# Editing a nanobody against a calcineurin-like phosphoesterase

The nanobody covers a surface of helices and loops, mixing charged and hydrophobic side chains, on a calcineurin-like phosphoesterase domain-containing protein. All structures and binding effects here are computed, not measured.

Target: MNSFQHFDINVVGRDFAVGDIHGHFARLLGVLDEIGFDKVIDRLFCTGNLIDRGPQSHLSVEWLDQPWFFSVQGSTEALAIEYVEGQRLDYQKYVANGASWFLELSDEKQLHFAKRFFRMPLALEVDTAEGLIGIVHACCPLPTWDLMSAVAREELPGLLQLRKSCLWSHMRLRSGDTSGIPDLRALIVGHTLVRQPEVLGNVFHIDTGGWQADGSGYFTILELATLYMHERK

Starting nanobody: QVQLVESGGGLVQPGGSLRLSCAASRSISDDDEVGWYRQAPGKERESVASHRAFGIIYYADSVKGRFTISRDNAKNTVYLQMNSLKPEDTAVYYCTTDDDEGLEESWGQGTQVTVSS

Structure prediction before any mutation:
């Protein structure tokens, strides 16, 4: 498993980040059209959670195979992997969180999705003209990005503990911790639903609920080089 | 689902001390994040202290130097030692720990701390 990926600066186009998608790929395409996203030269980086809840979760692998779309592994991808690997899950919670689409698939199809999700990195970073951007699903639990990347590459111990925090932790947001990550220009995360983007130190929480079934949320699209946030619909 | 039971609250005079305990229904390990929050009447729940991953400990500025979070994994218990208590510390105190299944953060029932003459 390649837990960490580096992306060089995009010299031909723009780079953007988006929060949790949860199977709402058609809605996201509409937002990308509105901002003039160019699939030939631009890149889109997702904070994870491509699947569950939404009606188009089955399109997740097709998106991961696009040359303009990249994503860290989210908690829903991790659960799909754990399910296929026979790990113990709270089945009722898994169904309640929108995994019926996956559970109804044949064993062969479940394995196909799980194998692709397994290749998704735990963390990624992108060079920009204005500095280094980091992306994880939930939280960076370490005080610097250098330490985080060293653990993710297994140069230091603690990969399982890092994985748990990157996929599940709410602690930084809920504590109001503004300490930030000093060796990044910004860290971008999803996982925890926010009514509007929340910035604590240099940590940008951008899961504004574009996947909510009642339509109450929206996709936040953040341009990496400028940190400008395209909000709403 | 993890059950959390807070205890150790009570009425104490300003300057006094209390030790809160939080017993978890299942094993907790160094990998689990644990924390204490409080909620005063009419206010939002706020973080007090947390024992995060990799041994990182957070304290709110209002309690730093007076409160100490600790845990005893063999007893599945998290503690909050509260010293030099002030009337402003009056609140219901809650503990939380991550669930190994990772779907939702677990919360306890709370214990009342009242700091009053």
């Amino acid at each position: 498993m390649n837990s960490f990926q580096h992306f060089d600066i995009n010299v031909v186009g723009r780079d953007f980040a988006v929060g949790d998608i949860h199977g709402h790929f058609a809605r996201l395409l509409g937002v990308l059209d509105e901002i003039g996203f160019d699939k030939v030269i631009d890149r889109l980086f997702c904070t994870g959670n491509l699947i569950d809840r939404g009606p188009q979760s089955h399109l997740s692998v097709e998106w991961l195979d696009q040359p303009w779309f990249f994503s860290v592994q989210g908690s829903t991808e991790a659960l799909a992997i754990e399910y296929v690997e026979g790990q113990r899950l709270d089945y009722q919670k898994y169904v309640a969180n929108g995994a019926s689409w996956f559970l109804e698939l044949s064993d062969e199809k479940q394995l196909h999705f799980a194998k692709r999700f397994f290749r998704m990195p735990l963390a990624l970073e992108v060079d920009t003209a204005e500095g280094l951007i980091g992306i994880v699903h939930a939280c960076c639990p370490l005080p610097t990005w250098d330490l985080m990347s060293a653990v993710a590459r297994e140069e230091l111990p603690g990969l399982l503990q890092l994985r748990k925090s990157c996929l599940w932790s709410h602690m930084r947001l809920r504590s109001g911790d503004t300490s930030g990550i000093p060796d990044l220009r910004a860290l971008i995360v999803g996982h925890t639903l926010v009514r509007q983007p929340e910035v604590l130190g240099n940590v940008f929480h951008i899961d504004t609920g574009g996947w909510q079934a009642d339509g109450s949320g929206y996709f936040t699209i953040l341009e990496l080089a400028t940190l400008y946030m395209h909000e709403r619909k | 689902q993890v059950q959390l039971v807070e205890s150790g609250g009570g009425l104490v005079q300003p300057g006094g001390s209390l030790r809160l305990s939080c017993a978890a229904s299942r094993s907790i390990s160094d990998d689990d994040e644990v924390g204490w929050y409080r909620q005063a009447p009419g206010k939002e729940r706020e973080s007090v202290a947390s024992h995060r991953a990799f041994g990182i400990i957070y304290y709110a500025d209002s309690v730093k130097g007076r409160f100490t979070i600790s845990r005893d994994n063999a007893k599945n218990t998290v503690y909050l030692q509260m010293n030099s208590l002030k009337p402003e510390d009056t609140a219901v105190y809650y503990c939380t720990t991550d669930d190994d299944e990772g779907l939702e953060e677990s919360w306890g029932q709370g214990t009342q701390v009242t700091v009053s003459s």

Residues are numbered sequentially along each chain, not by an antibody scheme. Each round edits the running best, initially the starting nanobody.

## Round 1: D30H and R52K

In CDR1, Asp30 hydrogen-bonds through its backbone to the target's Gln161. In CDR2, Arg52 hydrogen-bonds to the target's Ser175 and forms a salt bridge with Asp177. What do histidine and lysine do here?

Result: The pair comes out far behind in the prediction and is dropped. The model cannot place the nanobody reliably, so no contacts explain the loss, and neither edit can be singled out.

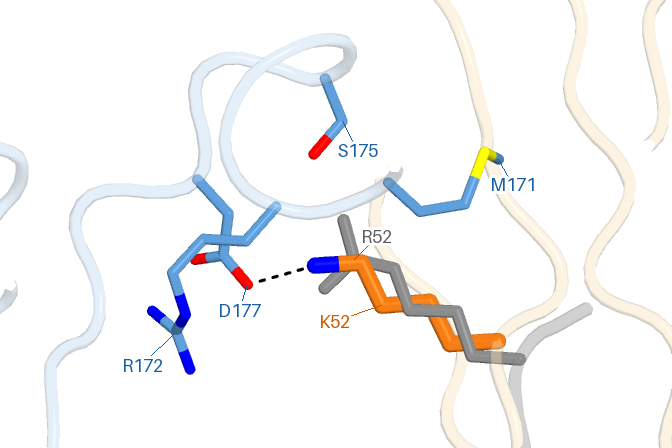
R52K near the target's Ser175 and Asp177, with the old side chain gray, the new one orange and target residues blue. Here and below, any dashes link polar atoms that lie close in one sampled model; the text counts only contacts that most of the models share.

## Round 2: S50I, I56L and E105G

In CDR2, Ser50 grazes the target's Met171, and Ile56 its Pro141 and Pro143. Glu105 in CDR3 pairs with the target's Arg174. How does this combination fare?

Result: The predicted effect is negative, and the edits are discarded. The binding geometry is uncertain. Glycine cannot keep the salt bridge, a plausible cost, but the other edits may contribute.

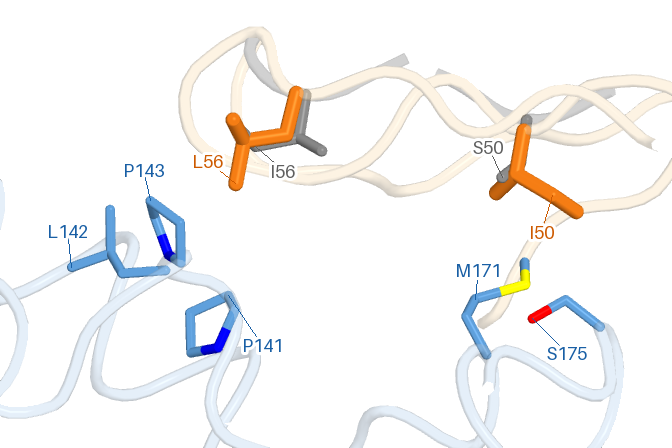
I56L and S50I near the target's Pro141, Pro143 and Met171.

## Round 3: Y58H

Tyr58 in CDR2 rests against the target's Ser175 and hydrogen-bonds to its backbone. What happens with a smaller ring?

Result: The prediction is essentially unchanged, and tyrosine stays. His58 lies against the target's Asp177 instead, while the nanobody's Arg52 gains contact with the target's Met171. These gains may offset the lost bond.

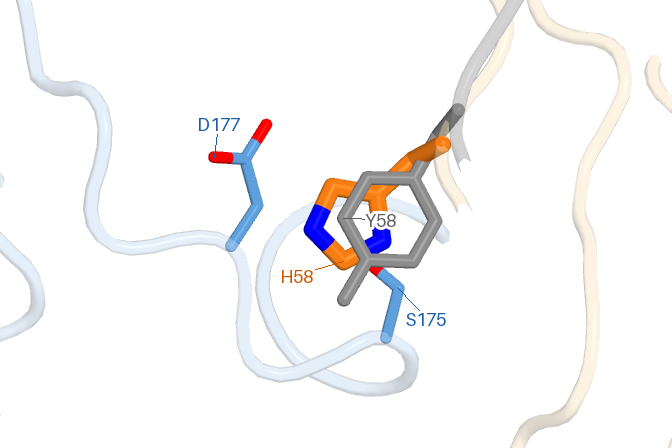
Y58H beside the target's Ser175 and Asp177.

## Round 4: E101R and L103W

In CDR3, Glu101 only brushes the target's Leu79, Arg88, Asp90 and Trp168, while Leu103 lies against its Lys93. What follows from a charge reversal and a larger side chain?

Result: The modelled interface improves, and both edits enter the running best. Arg101 forms a salt bridge with the target's Glu82 and packs against Leu79 and Trp168. Trp103 merely skims the target's Asn97. Arginine's charge and reach offer a likely explanation, though the edits are not tested separately.

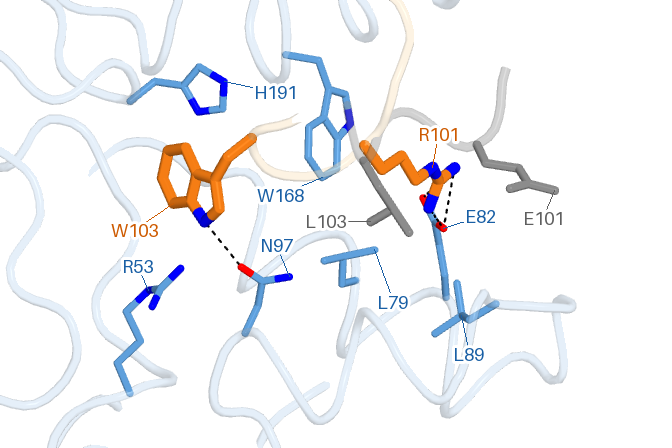
L103W and E101R near the target's Leu79, Glu82, Asn97 and Trp168, with the old binder laid onto the new pose.

## Round 5: D31T

Asp31 in CDR1 leans on the target's Gln161. Does a neutral, branched side chain make a difference?

Result: The predicted effect is negligible, so the edit is not kept. Thr31 retains that contact and adds a backbone hydrogen bond to the target's Lys164. However, the nanobody's Asp30 loses its bond to Gln161, and its Asp98 loses a salt bridge with the target's Arg174. The changes may cancel.

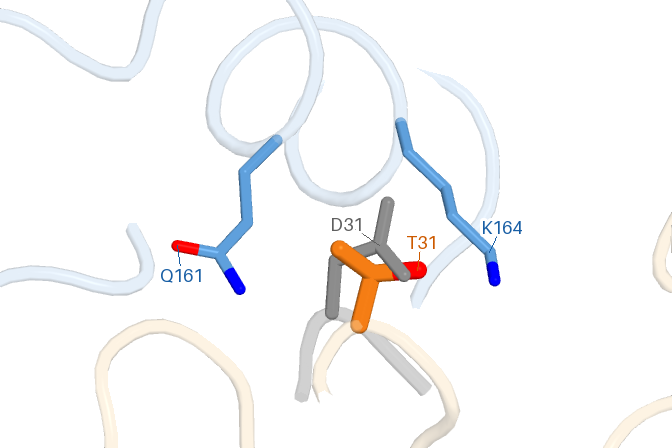
D31T beside the target's Gln161 and Lys164.

## Round 6: R101V and G102K

Arg101 engages the target's Glu82, Leu79 and Trp168, while neighboring Gly102 lightly touches its Trp168 and His170. What if the positive charge moves one position along?

Result: This pair is predicted to destabilize the complex and is set aside. Val101 and Lys102 only graze the target's Trp168, and the nanobody's Asp98 loses its bridge to Arg174. Valine is short and uncharged, and lysine does not take over the Glu82 pairing, which probably contributes.

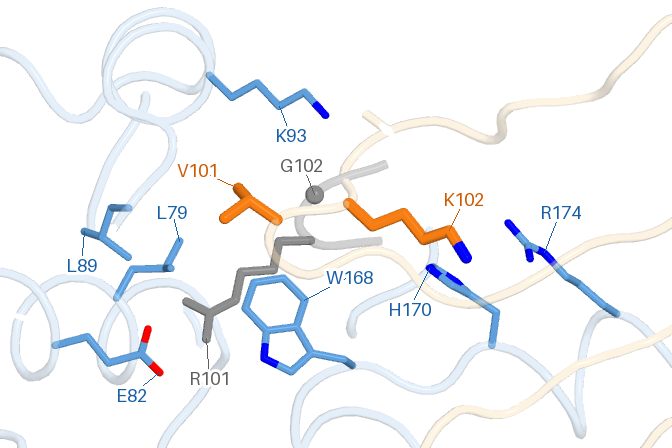
R101V and G102K near the target's Leu79, Glu82, Trp168 and His170.

## Round 7: D31T, D32N and E105D

Asp31 contacts the target's Gln161, while Asp32 and Glu105 form salt bridges with its Lys164 and Arg174, respectively. What comes of removing two charges and shortening a third acidic side chain?

Result: The design comes out ahead in the prediction and becomes the running best. Thr31 bonds through its backbone to the target's Lys164, Asn32 hardly reaches that lysine, and Asp105 keeps the Arg174 bridge.

The nanobody's Asp98 switches from Arg174 to Lys164, while its Asp99 and Arg101 gain backbone hydrogen bonds to the target's Lys164 and Trp168, respectively. Neutralizing CDR1 may free the lysine for CDR3. D31T alone makes little difference, so the gain seems to need at least one other edit.

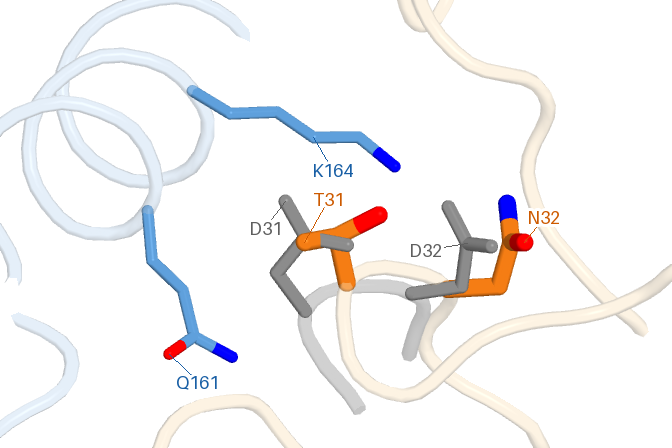
D31T and D32N beside the target's Gln161 and Lys164.

## Round 8: Y58H

Tyr58 now touches the target's Asp177 as well as Ser175, whose backbone it still hydrogen-bonds. How does histidine compare in this setting?

Result: The modelled interface neither improves nor deteriorates appreciably, and Tyr58 remains. His58 keeps only the Asp177 contact, suggesting that the bond to Ser175 contributes little in this design.

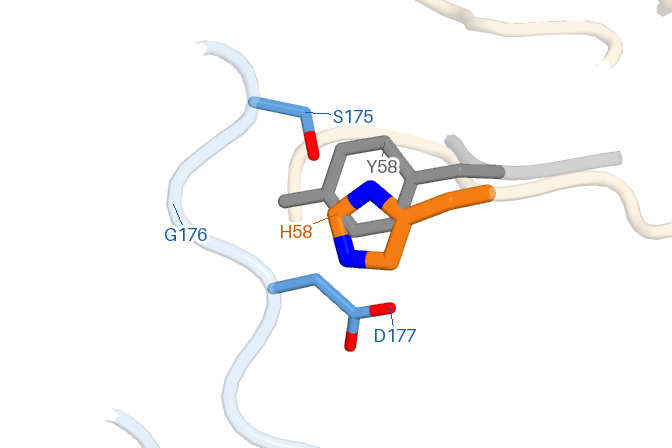
Y58H near the target's Ser175, Gly176 and Asp177.

## Round 9: F54Y, R101E and E104A

Phe54 in CDR2 nestles among the target's Pro141, Leu142, Gly158, Gln161 and Leu162. Arg101 pairs with the target's Glu82 and contacts Arg88, Leu89 and Trp168, while Glu104 pairs with its Lys93. What is the net effect of adding a hydroxyl, reversing one charge and removing another?

Result: The predicted effect is strongly negative, and none of the edits is kept. Tyr54 preserves most of the packing and hydrogen-bonds to the target backbone at Gly158 and Leu162. But Glu101 sits near the target's like-charged Asp90, Ala104 has no lasting contact, and the nanobody's Asp99 loses its bond to Lys164. Repulsion and lost salt bridges probably dominate, leaving tyrosine's own effect unknown.

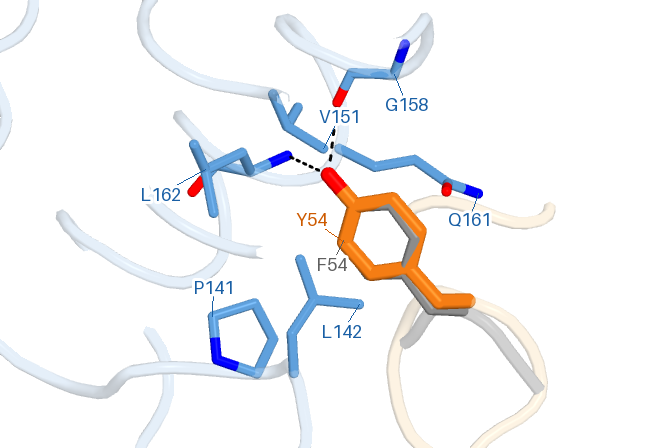
F54Y among the target's Pro141, Leu142, Gly158, Gln161 and Leu162.

## Round 10: I56T

Ile56 makes glancing contact with the target's Pro141 and Pro143. Does a smaller, polar side chain matter here?

Result: Threonine comes out behind in the prediction, so isoleucine stays. Thr56 just reaches Pro141 and no longer touches Pro143. The proline rings likely suit a hydrophobic neighbor, even when contact is light.

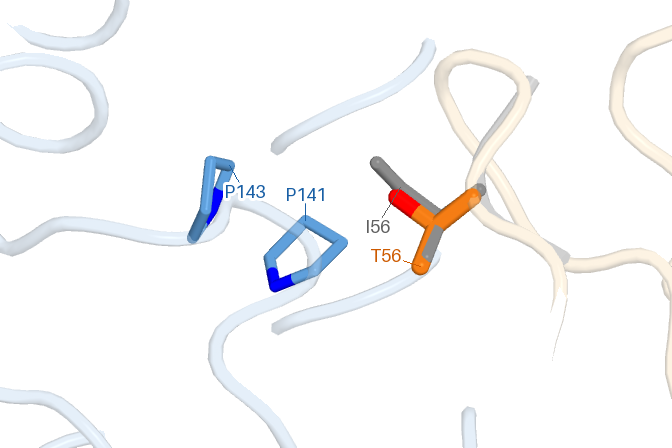
I56T beside the target's Pro141 and Pro143.

## Round 11: D30T, E33Y and F54L

Asp30 bonds through its backbone to the target's Gln161. Glu33, also in CDR1, hydrogen-bonds to the target's Ser169 and rests on Met171. Phe54 occupies the target's patch around Leu142 and Leu162. How do these replacements fare together?

Result: The modelled interface deteriorates sharply, and the edits are dropped. No dependable placement emerges. Leucine may underfill the patch or tyrosine may crowd its neighbors, but there are no contacts to confirm either idea.

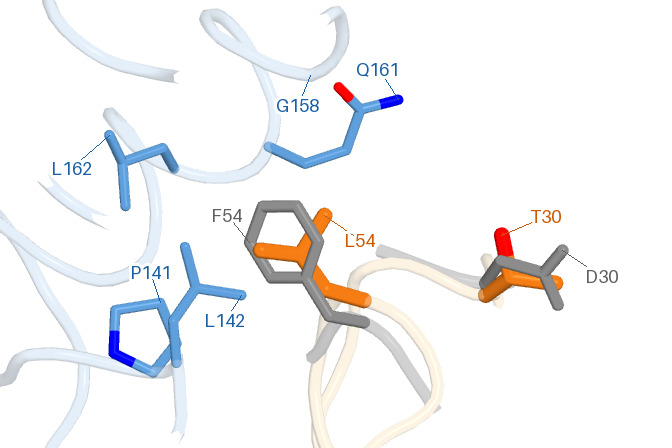
F54L and D30T near the target's Pro141, Leu142, Gln161 and Leu162.

## Round 12: R52F, D98E and D105N

Arg52 contacts the target's Met171, Ser175 and Asp177. In CDR3, Asp98 pairs with the target's Lys164, and Asp105 with its Arg174. What do a ring, a longer acid and an amide bring?

Result: Together they are predicted to destabilize the complex severely, and the running best stands. The model finds no trustworthy arrangement, leaving the cause open. Asparagine cannot form a salt bridge, and a rigid ring may fit poorly at position 52.

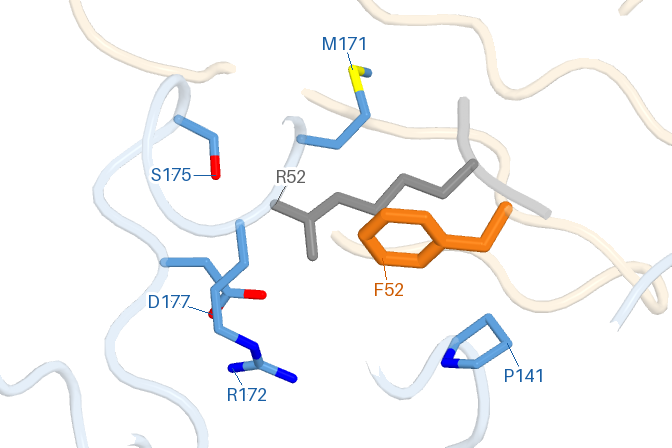
R52F near the target's Met171, Ser175 and Asp177.

## Round 13: R52G

Arg52 packs against the target's Met171, hydrogen-bonds to Ser175 and forms a salt bridge with Asp177. What happens without its side chain?

Result: Glycine is predicted to stabilize the complex and joins the running best. Gly52 scarcely touches Met171, but the nanobody's Tyr58 gains contact with the target's Gly176, and its Trp103 with Trp168. Removing bulk may let the loops settle closer, outweighing the lost bonds. That would fit the poor predictions with lysine and phenylalanine, although both come with other edits.

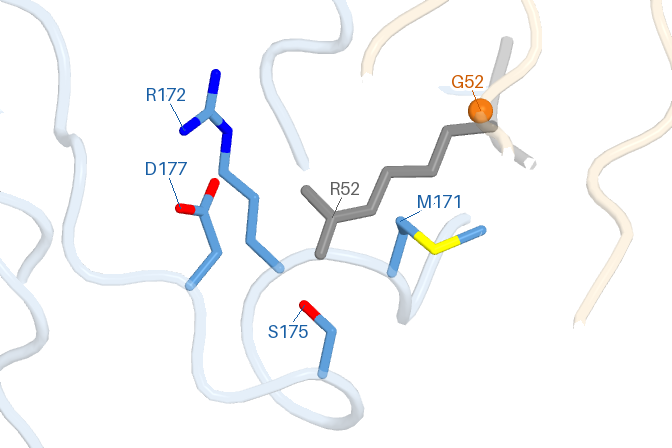
R52G near the target's Met171, Ser175 and Asp177.

## Round 14: Y58H and W103L

Tyr58 lies along the target's Ser175, Gly176 and Asp177, bonding to the Ser175 backbone. Trp103 now packs against the target's Leu79, Lys93, Tyr94, Asn97 and Trp168. What does shrinking both do?

Result: The pair falls far behind in the prediction and is not kept. His58 retains only Asp177, and Leu103 only Trp168. Since Y58H alone is neutral in earlier designs, losing tryptophan's broad packing is the likelier cause, though Tyr58 may matter more beside Gly52.

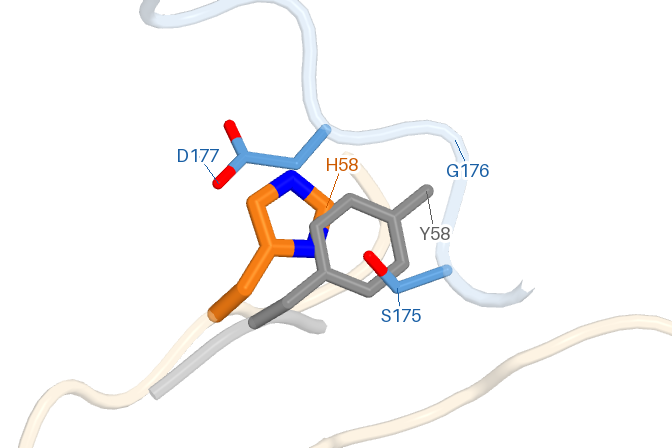
Y58H beside the target's Ser175, Gly176 and Asp177.

## The overall best design

The round 13 design carries D31T, D32N, R52G, E101R, L103W and E105D. It comes out far ahead of the start in the prediction, with a confidently modelled interface.

Final nanobody: QVQLVESGGGLVQPGGSLRLSCAASRSISDTNEVGWYRQAPGKERESVASHGAFGIIYYADSVKGRFTISRDNAKNTVYLQMNSLKPEDTAVYYCTTDDDRGWEDSWGQGTQVTVSS

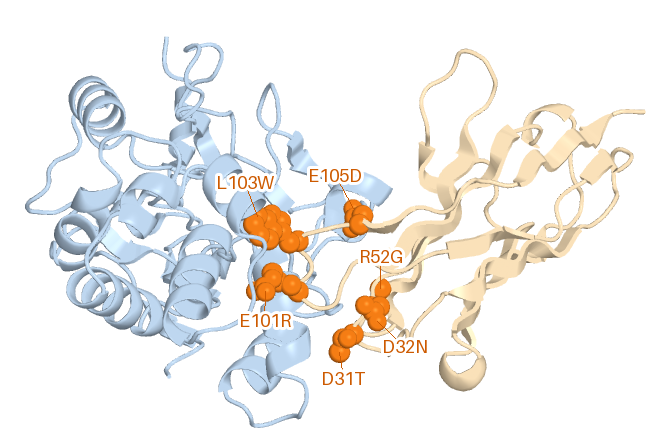
The final complex, with the target pale blue, the nanobody pale orange and side chains that differ from the start as orange spheres.

## What this target wants from a binder

In CDR3, the predictions favor a long, positive side chain at 101 to reach the target's Glu82, and a large aromatic at 103 against its Leu79, Tyr94 and Trp168. Acids at 98, 104 and 105 match the target's Lys164, Lys93 and Arg174. Most of this evidence comes from combined edits.

In CDR2, they favor glycine over arginine at 52, and hydrophobic Ile56 beside the target's prolines. Phe54 covers the target's Leu142 and Leu162, though it is never varied alone. Position 58 accepts tyrosine or histidine, at least while Arg52 is present. In CDR1, the favored design has neutral residues at 31 and 32 and retains Glu33 against the target's Ser169 and Met171.

The predictions argue against polar threonine at 56 and, less directly, against bulk at 52, an acid or short side chain at 101, shrinking Trp103, and removing the charges at 104 and 105.